The target is a single-stranded DNA-binding protein from unclassified Pelagibacteraceae.

Target sequence: MAGSVNKVILLGNLGKDPDIRATTAGSRLASFSIATSTKYRNKDTQQLEDKTEWHRVVVFNDKLADICEKYLRKGSKIYIEGQLQTRKWTDNNGVDKYTTEVVIPNYSGVLTMLDTRSQSSVSDENNSNQLDSAADEAMGGSETSTAEQLDDDIPF

Starting minibinder: SIRRYIHYIEILLEVLAESDLEEDEDAAFWMYYLLDELERAAEAGLSREKLERYERFFRENIARRLPPKYAYLLKRFEKFFEKARAQ

This is the structural model for those sequences.
């Protein structure tokens, strides 16, 4: 039945170098985890803390997987569009388990590199000088979410 | 469509056949992914001929190389192929 939407948008940083698989037949796929963070105030300490969520991404698109191999590294900042997929499996003890991934399928999906210095690809935003940074913008937080935030604890 | 499942199955079979399964940190993840795609393809009407070809490839190139820690997964693949043959 028409009328459903399955679209996931993530903007965040890689936790480690992507897992790249290139076959002798010429096919390529990639997998990585991407971190997204929000800030909240801890009621007990009154301090701003980060709440980080990790998302597993699987790239079946050959061209985008090639980009992952060539350009993505631990800490790389990226924007993606993909599809949510949940798989059910039963472990050795008979316990049902569920794994959820964001899939970038063949011939669709979006993956865009957002390295702050490489952001010149958005040339029409040459107002980096105009980039509201002079207006006390909360964008100061964006630096804390860059590759310099080393988070080696990847849940999968 | 079944053509998409076939595409993913064939890539994953090749990937696992070329992986160092003892050292590959993600081997289990890809094996479960492959099993799920096989199950979906079977439900979508994958031909018996293709199922037999995939089983043979899996057995010859992947199963024989599986470390003992993946015996549970091997049983899952064997169960799938037995069920698929029995149709």

All structures and binding effects here are computed estimates, which only experiments could confirm.

The first variant, Asp26Glu + Phe29Met, was predicted to be neutral, so the starting design remained the incumbent. In the binder's second helix, Glu26 preserved the salt bridge to target Arg56 and still lay beside the like-charged target Asp19. Phe29 had rested against target Arg56, Val58 and Glu101, whereas methionine touched Val58 and Arg87. A flexible hydrophobic side chain apparently could stand in for the ring.

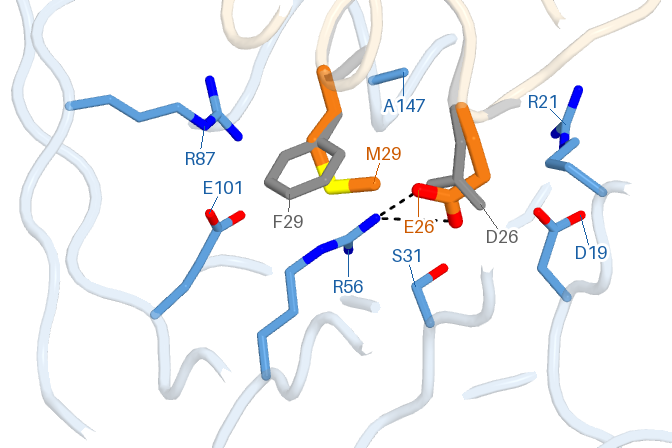
Phe29Met and Asp26Glu near target Asp19, Arg56, Arg87 and Glu101, with the old binder overlaid on the new pose, old side chains gray, new ones orange and target residues blue. These views use one predicted model apiece and draw its polar contacts as dashes; the discussion ignores those that don't recur across predictions.

Val15His + Ser19Glu + Asp24Gln + Phe29Glu had a strongly negative predicted effect and was discarded. No reliable pose emerged, leaving only the old contacts to reason from. Binder Val15, Ser19 and Asp24 had all engaged target Arg21, through packing, a hydrogen bond and a salt bridge respectively. Changing them together, while placing a carboxylate near target Val58 and Glu101, may have removed too much support.

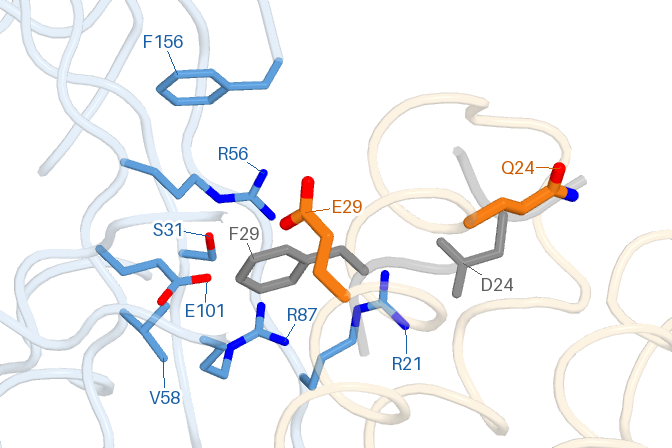
Phe29Glu and Asp24Gln laid onto the earlier pose, near target Arg21, Arg56, Val58 and Glu101.

With Tyr8Phe + Glu14Asn + Tyr32Glu + Asp36Glu, the modelled interaction became much weaker, and the binder could not be placed with confidence. In the incumbent, Tyr8 met target Phe60, Glu14 hydrogen-bonded to target Thr23, Tyr32 lay against target Trp89 and Asp36 touched target Arg87. Swapping an aromatic ring for a charge beside Trp89 is a plausible cause, though it was not tested alone.

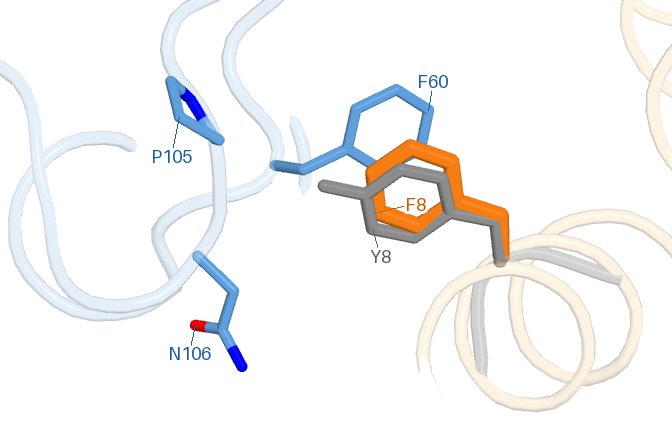
Tyr8Phe laid onto the earlier pose, beside target Phe60, Pro105 and Asn106.

Glu18Ala + Asp36Gln was predicted to be deleterious and was dropped. Glu18, in the first helix, had touched target Thr23 and hydrogen-bonded to both the side chain and backbone of target Thr24. Alanine made no lasting contact, and binder Glu14 also lost its bond to Thr23. Gln36 stayed against target Arg87 and reached Gln85, so the lost grip on the threonines seems the likelier cost.

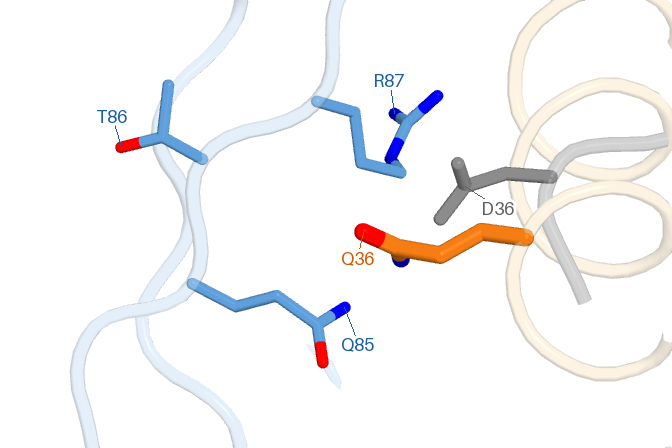
Asp36Gln with target Gln85, Thr86 and Arg87.

The predicted effect of Ile11Tyr + Glu37Asp was strongly negative, with no trustworthy pose, and the incumbent stayed. Binder Ile11 had nestled against target Ser27 and Leu29, while Glu37 only grazed target Gln85. Tyrosine may have been too bulky for a site that accommodated an aliphatic side chain.

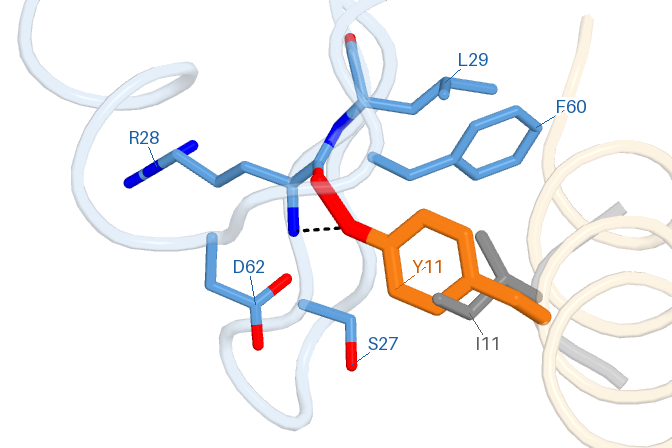
Ile11Tyr beside target Ser27, Arg28 and Leu29.

Glu18Met + Arg40Met left the modelled interaction essentially unchanged and was not kept. Met18 gave up the glutamate's hydrogen bonds but still touched target Thr24, and binder Glu14 switched from Thr23 to bond with Thr24. That compensation may explain why methionine fared better here than alanine had. Met40 lost the arginine's marginal contact with target Gln85 and Thr86.

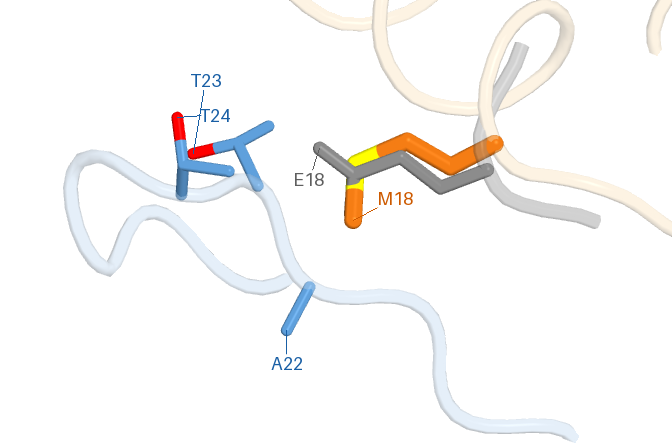
Glu18Met with target Ala22, Thr23 and Thr24.

Tyr8Ile + Ile11Leu was predicted to be beneficial and became the incumbent. Both first-helix positions kept their target partners: Phe60 for Ile8, and Ser27 and Leu29 for Leu11. Elsewhere, binder Trp30 reached target Phe60, and binder Arg76 reached target Thr90. The aliphatic pair may have let the helices settle more closely, although neither mutation can take the credit alone.

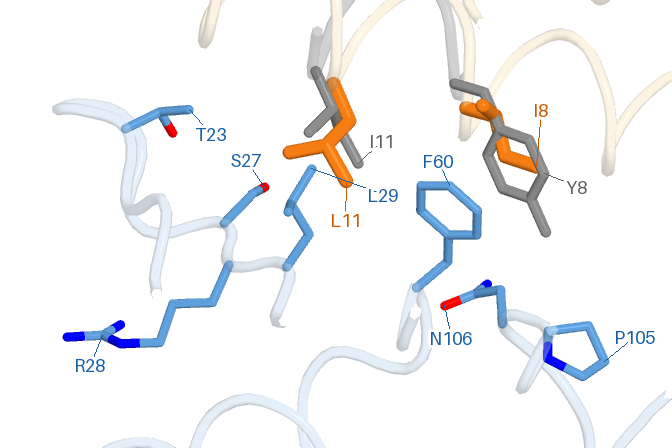
Ile11Leu and Tyr8Ile near target Ser27, Leu29 and Phe60.

For Val15Gly + Asp26Glu + Tyr33Ile + Asp36Ser, the modelled interaction got weaker, and the variant was set aside. The pose shifted, and Gly15 lost the valine's contact with target Arg21. Ile33 still met target Phe60 and Arg87 but could not reproduce the tyrosine's hydrogen bond to Gln85. Ser36 forfeited a salt bridge to target Arg87, while Glu26 kept the one to Arg56. These losses probably added up, and glycine also tends to destabilize helices.

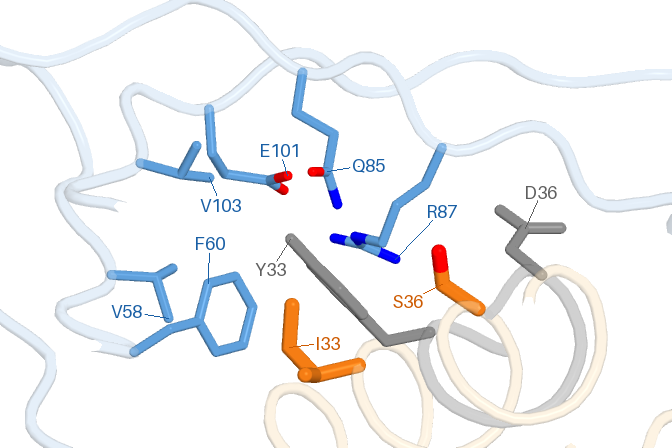
Tyr33Ile and Asp36Ser near target Phe60, Gln85 and Arg87.

Asp24Lys + Phe29Asp was predicted to be highly deleterious, gave no dependable pose and was rejected. Lysine put a positive charge where the binder's loop had formed a salt bridge with target Arg21. Aspartate replaced the ring that covered target Val58, adding a negative charge near Glu101. Both mutations look unfavorable, but as in the second variant, these positions changed together and their costs cannot be separated.

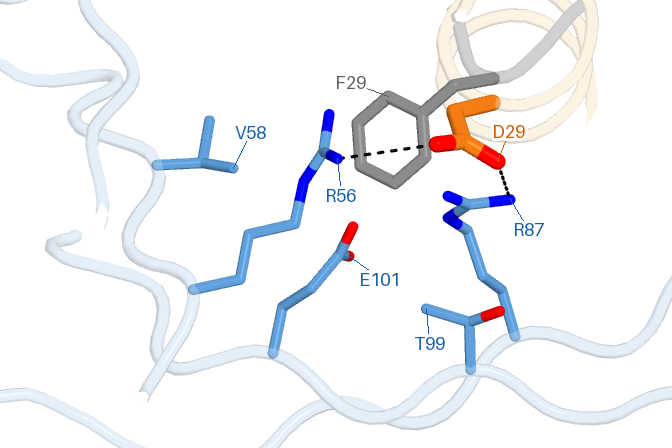
Phe29Asp with target Arg56, Val58 and Glu101.

His7Tyr + Tyr32Trp had a positive predicted effect, and both mutations were carried forward. Tyr7 kept contact with target Asn106 but lost the histidine's hydrogen bond to the Phe60 backbone. Trp32 lay against target Trp89 and Thr90, giving up a bond to the Thr90 backbone. Broader aromatic surfaces may have outweighed those hydrogen bonds, consistent with the poor showing of the variant carrying Glu32.

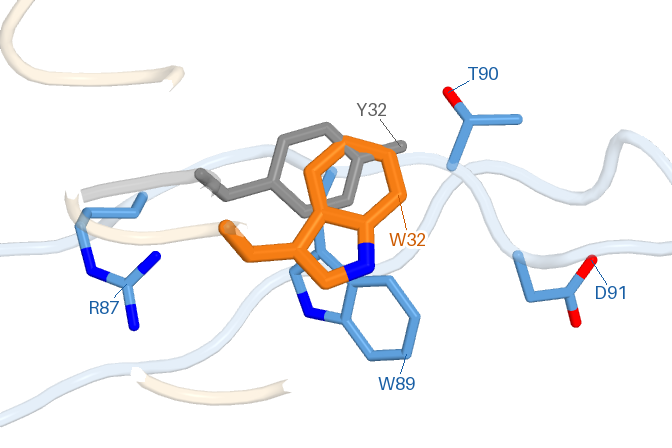
Tyr32Trp beside target Trp89 and Thr90.

Val15Ile + Tyr72His came out neutral in the prediction and was not adopted. Ile15 added target Leu29 to the existing Arg21 contact. In the fourth helix, position 72 moved from target Asn92 to a hydrogen bond with the Thr90 backbone. Binder Glu18 meanwhile lost its bond to the target Thr24 backbone, so gains and losses may have cancelled.

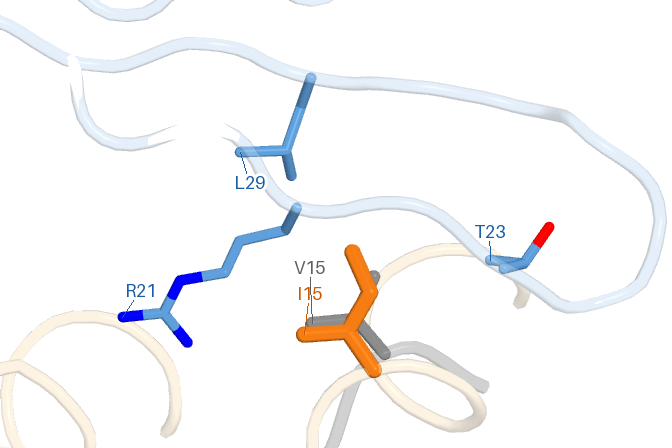
Val15Ile with target Arg21, Thr23 and Leu29.

Arg4Glu + Ile8Arg + Arg59Tyr + Tyr72His made no appreciable difference to the modelled interaction, and the incumbent held. Arg8 stayed against target Phe60 and added hydrogen bonds to Gln85 and Asn106. Position 4 traded its contacts with target Tyr107 for a bond from its own backbone to Asn106. Binder Tyr59 stayed clear of the target, and His72 only brushed it. The loss of the salt bridge between binder Asp26 and target Arg56 may have offset the new bonds.

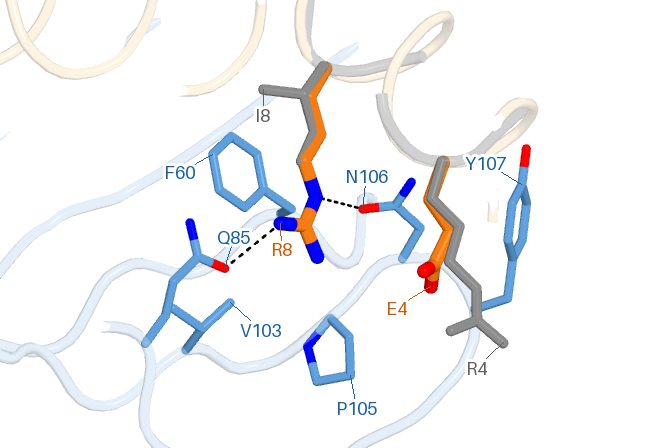
Ile8Arg and Arg4Glu near target Phe60, Gln85, Asn106 and Tyr107.

The modelled interaction grew stronger with Arg4Glu + Ile8Arg + Asp26Met + Tyr33Met, which became the incumbent. Arg8 again touched target Phe60 and bonded to Gln85, while Glu4 made little contact. Met26 rested against target Asp19, giving up the Arg56 salt bridge but removing a like-charge pairing. Met33 lost its predecessor's bond to Gln85 yet spanned target Val58, Phe60 and Arg87. Since the previous variant shared Glu4 and Arg8, the methionines probably mattered, perhaps through relieved repulsion and better hydrophobic coverage, though neither was isolated.

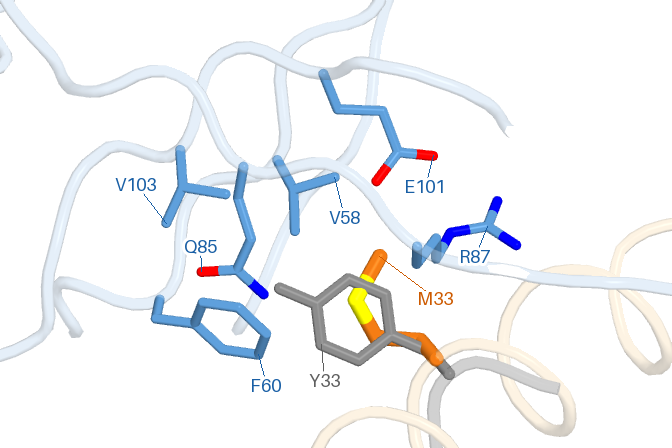
Tyr33Met among target Val58, Phe60, Gln85 and Arg87.

Leu12Met + Met26Thr + Glu37Lys + Arg40Val had a large negative predicted effect and was discarded. Binder position 12 left target Leu29 for Phe60, and Val40 lost the arginine's contact with target Gln85 and its bond to the Thr86 backbone. Yet Thr26 gained a hydrogen bond to target Arg21, and Lys37 still bonded to Gln85. The contacts do not fully explain so large a drop, although β-branched threonine and valine may have strained the second helix.

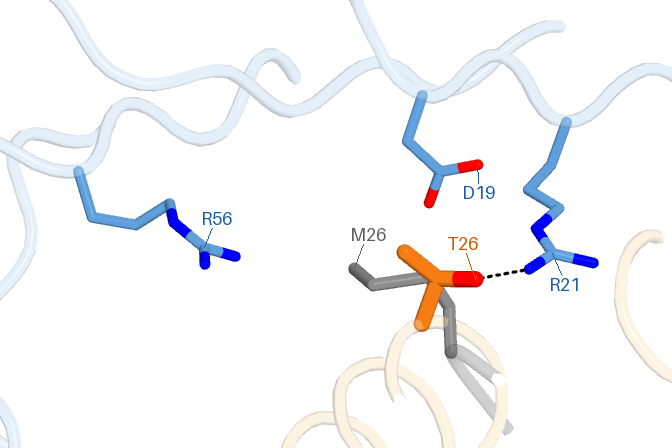
Met26Thr with target Asp19, Arg21 and Arg56.

Ala28Gln + Tyr72His was predicted to be neutral and was not retained. Binder position 28 made no sustained contact with either side chain. Tyr72 had leaned on target Thr90, whereas histidine only skimmed Thr90, Asp91 and Asn92. Every variant containing His72 was neutral, suggesting a tolerant edge of the interface.

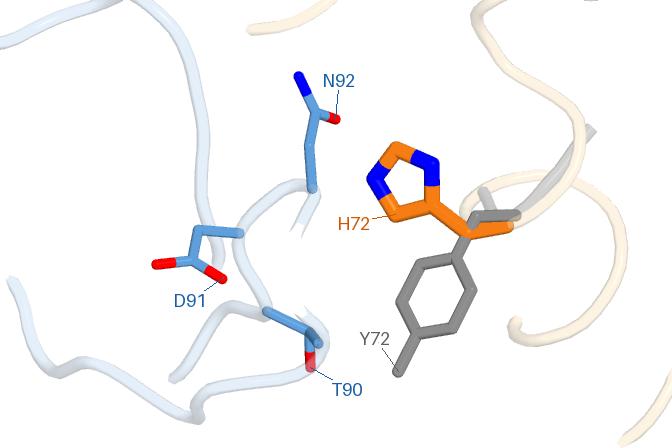
Tyr72His near target Thr90, Asp91 and Asn92, with the old binder overlaid on the new pose.

The best design therefore carried Arg4Glu + His7Tyr + Tyr8Arg + Ile11Leu + Asp26Met + Tyr32Trp + Tyr33Met. Its modelled interaction was much stronger than the starting design's, and its interface was predicted with confidence.

Final sequence: SIREYIYRIELLLEVLAESDLEEDEMAAFWMWMLLDELERAAEAGLSREKLERYERFFRENIARRLPPKYAYLLKRFEKFFEKARAQ

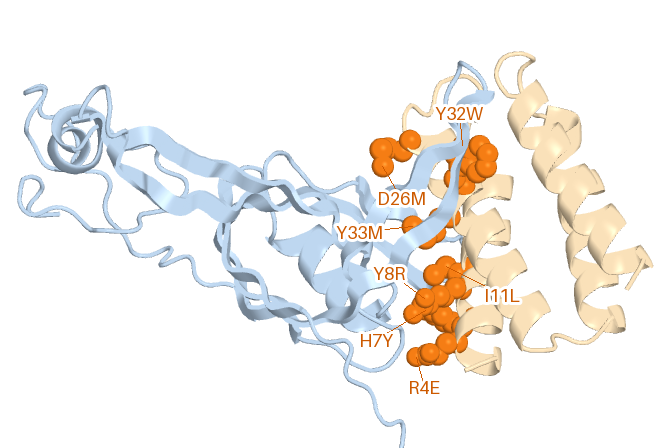
The whole final complex, with the target pale blue, the binder pale orange and side chains that differ from the start as orange spheres.

For this target, the predictions favor a hydrophobic center supplied by the binder's first two helices. Leucines at 11 and 12 cover target Leu29, while Phe29, Trp30 and Met33 gather around target Val58, with Met33 also reaching Phe60. A large aromatic at 32 suits target Trp89, and an uncharged methionine at 26 suits the spot beside target Asp19.

Around that center, the predictions favor polar partners: Asp24 for target Arg21, Glu18 for target Thr24, and Arg8, Asp36, Glu37 and Arg40 around target Gln85. They argue against acidic residues at binder positions 29 and 32, a positive charge at 24, a bulky ring at 11, and trimming 15, 18 or 40 to side chains too short to reach the target. Each of these preferences is an inference from mutations made in combination.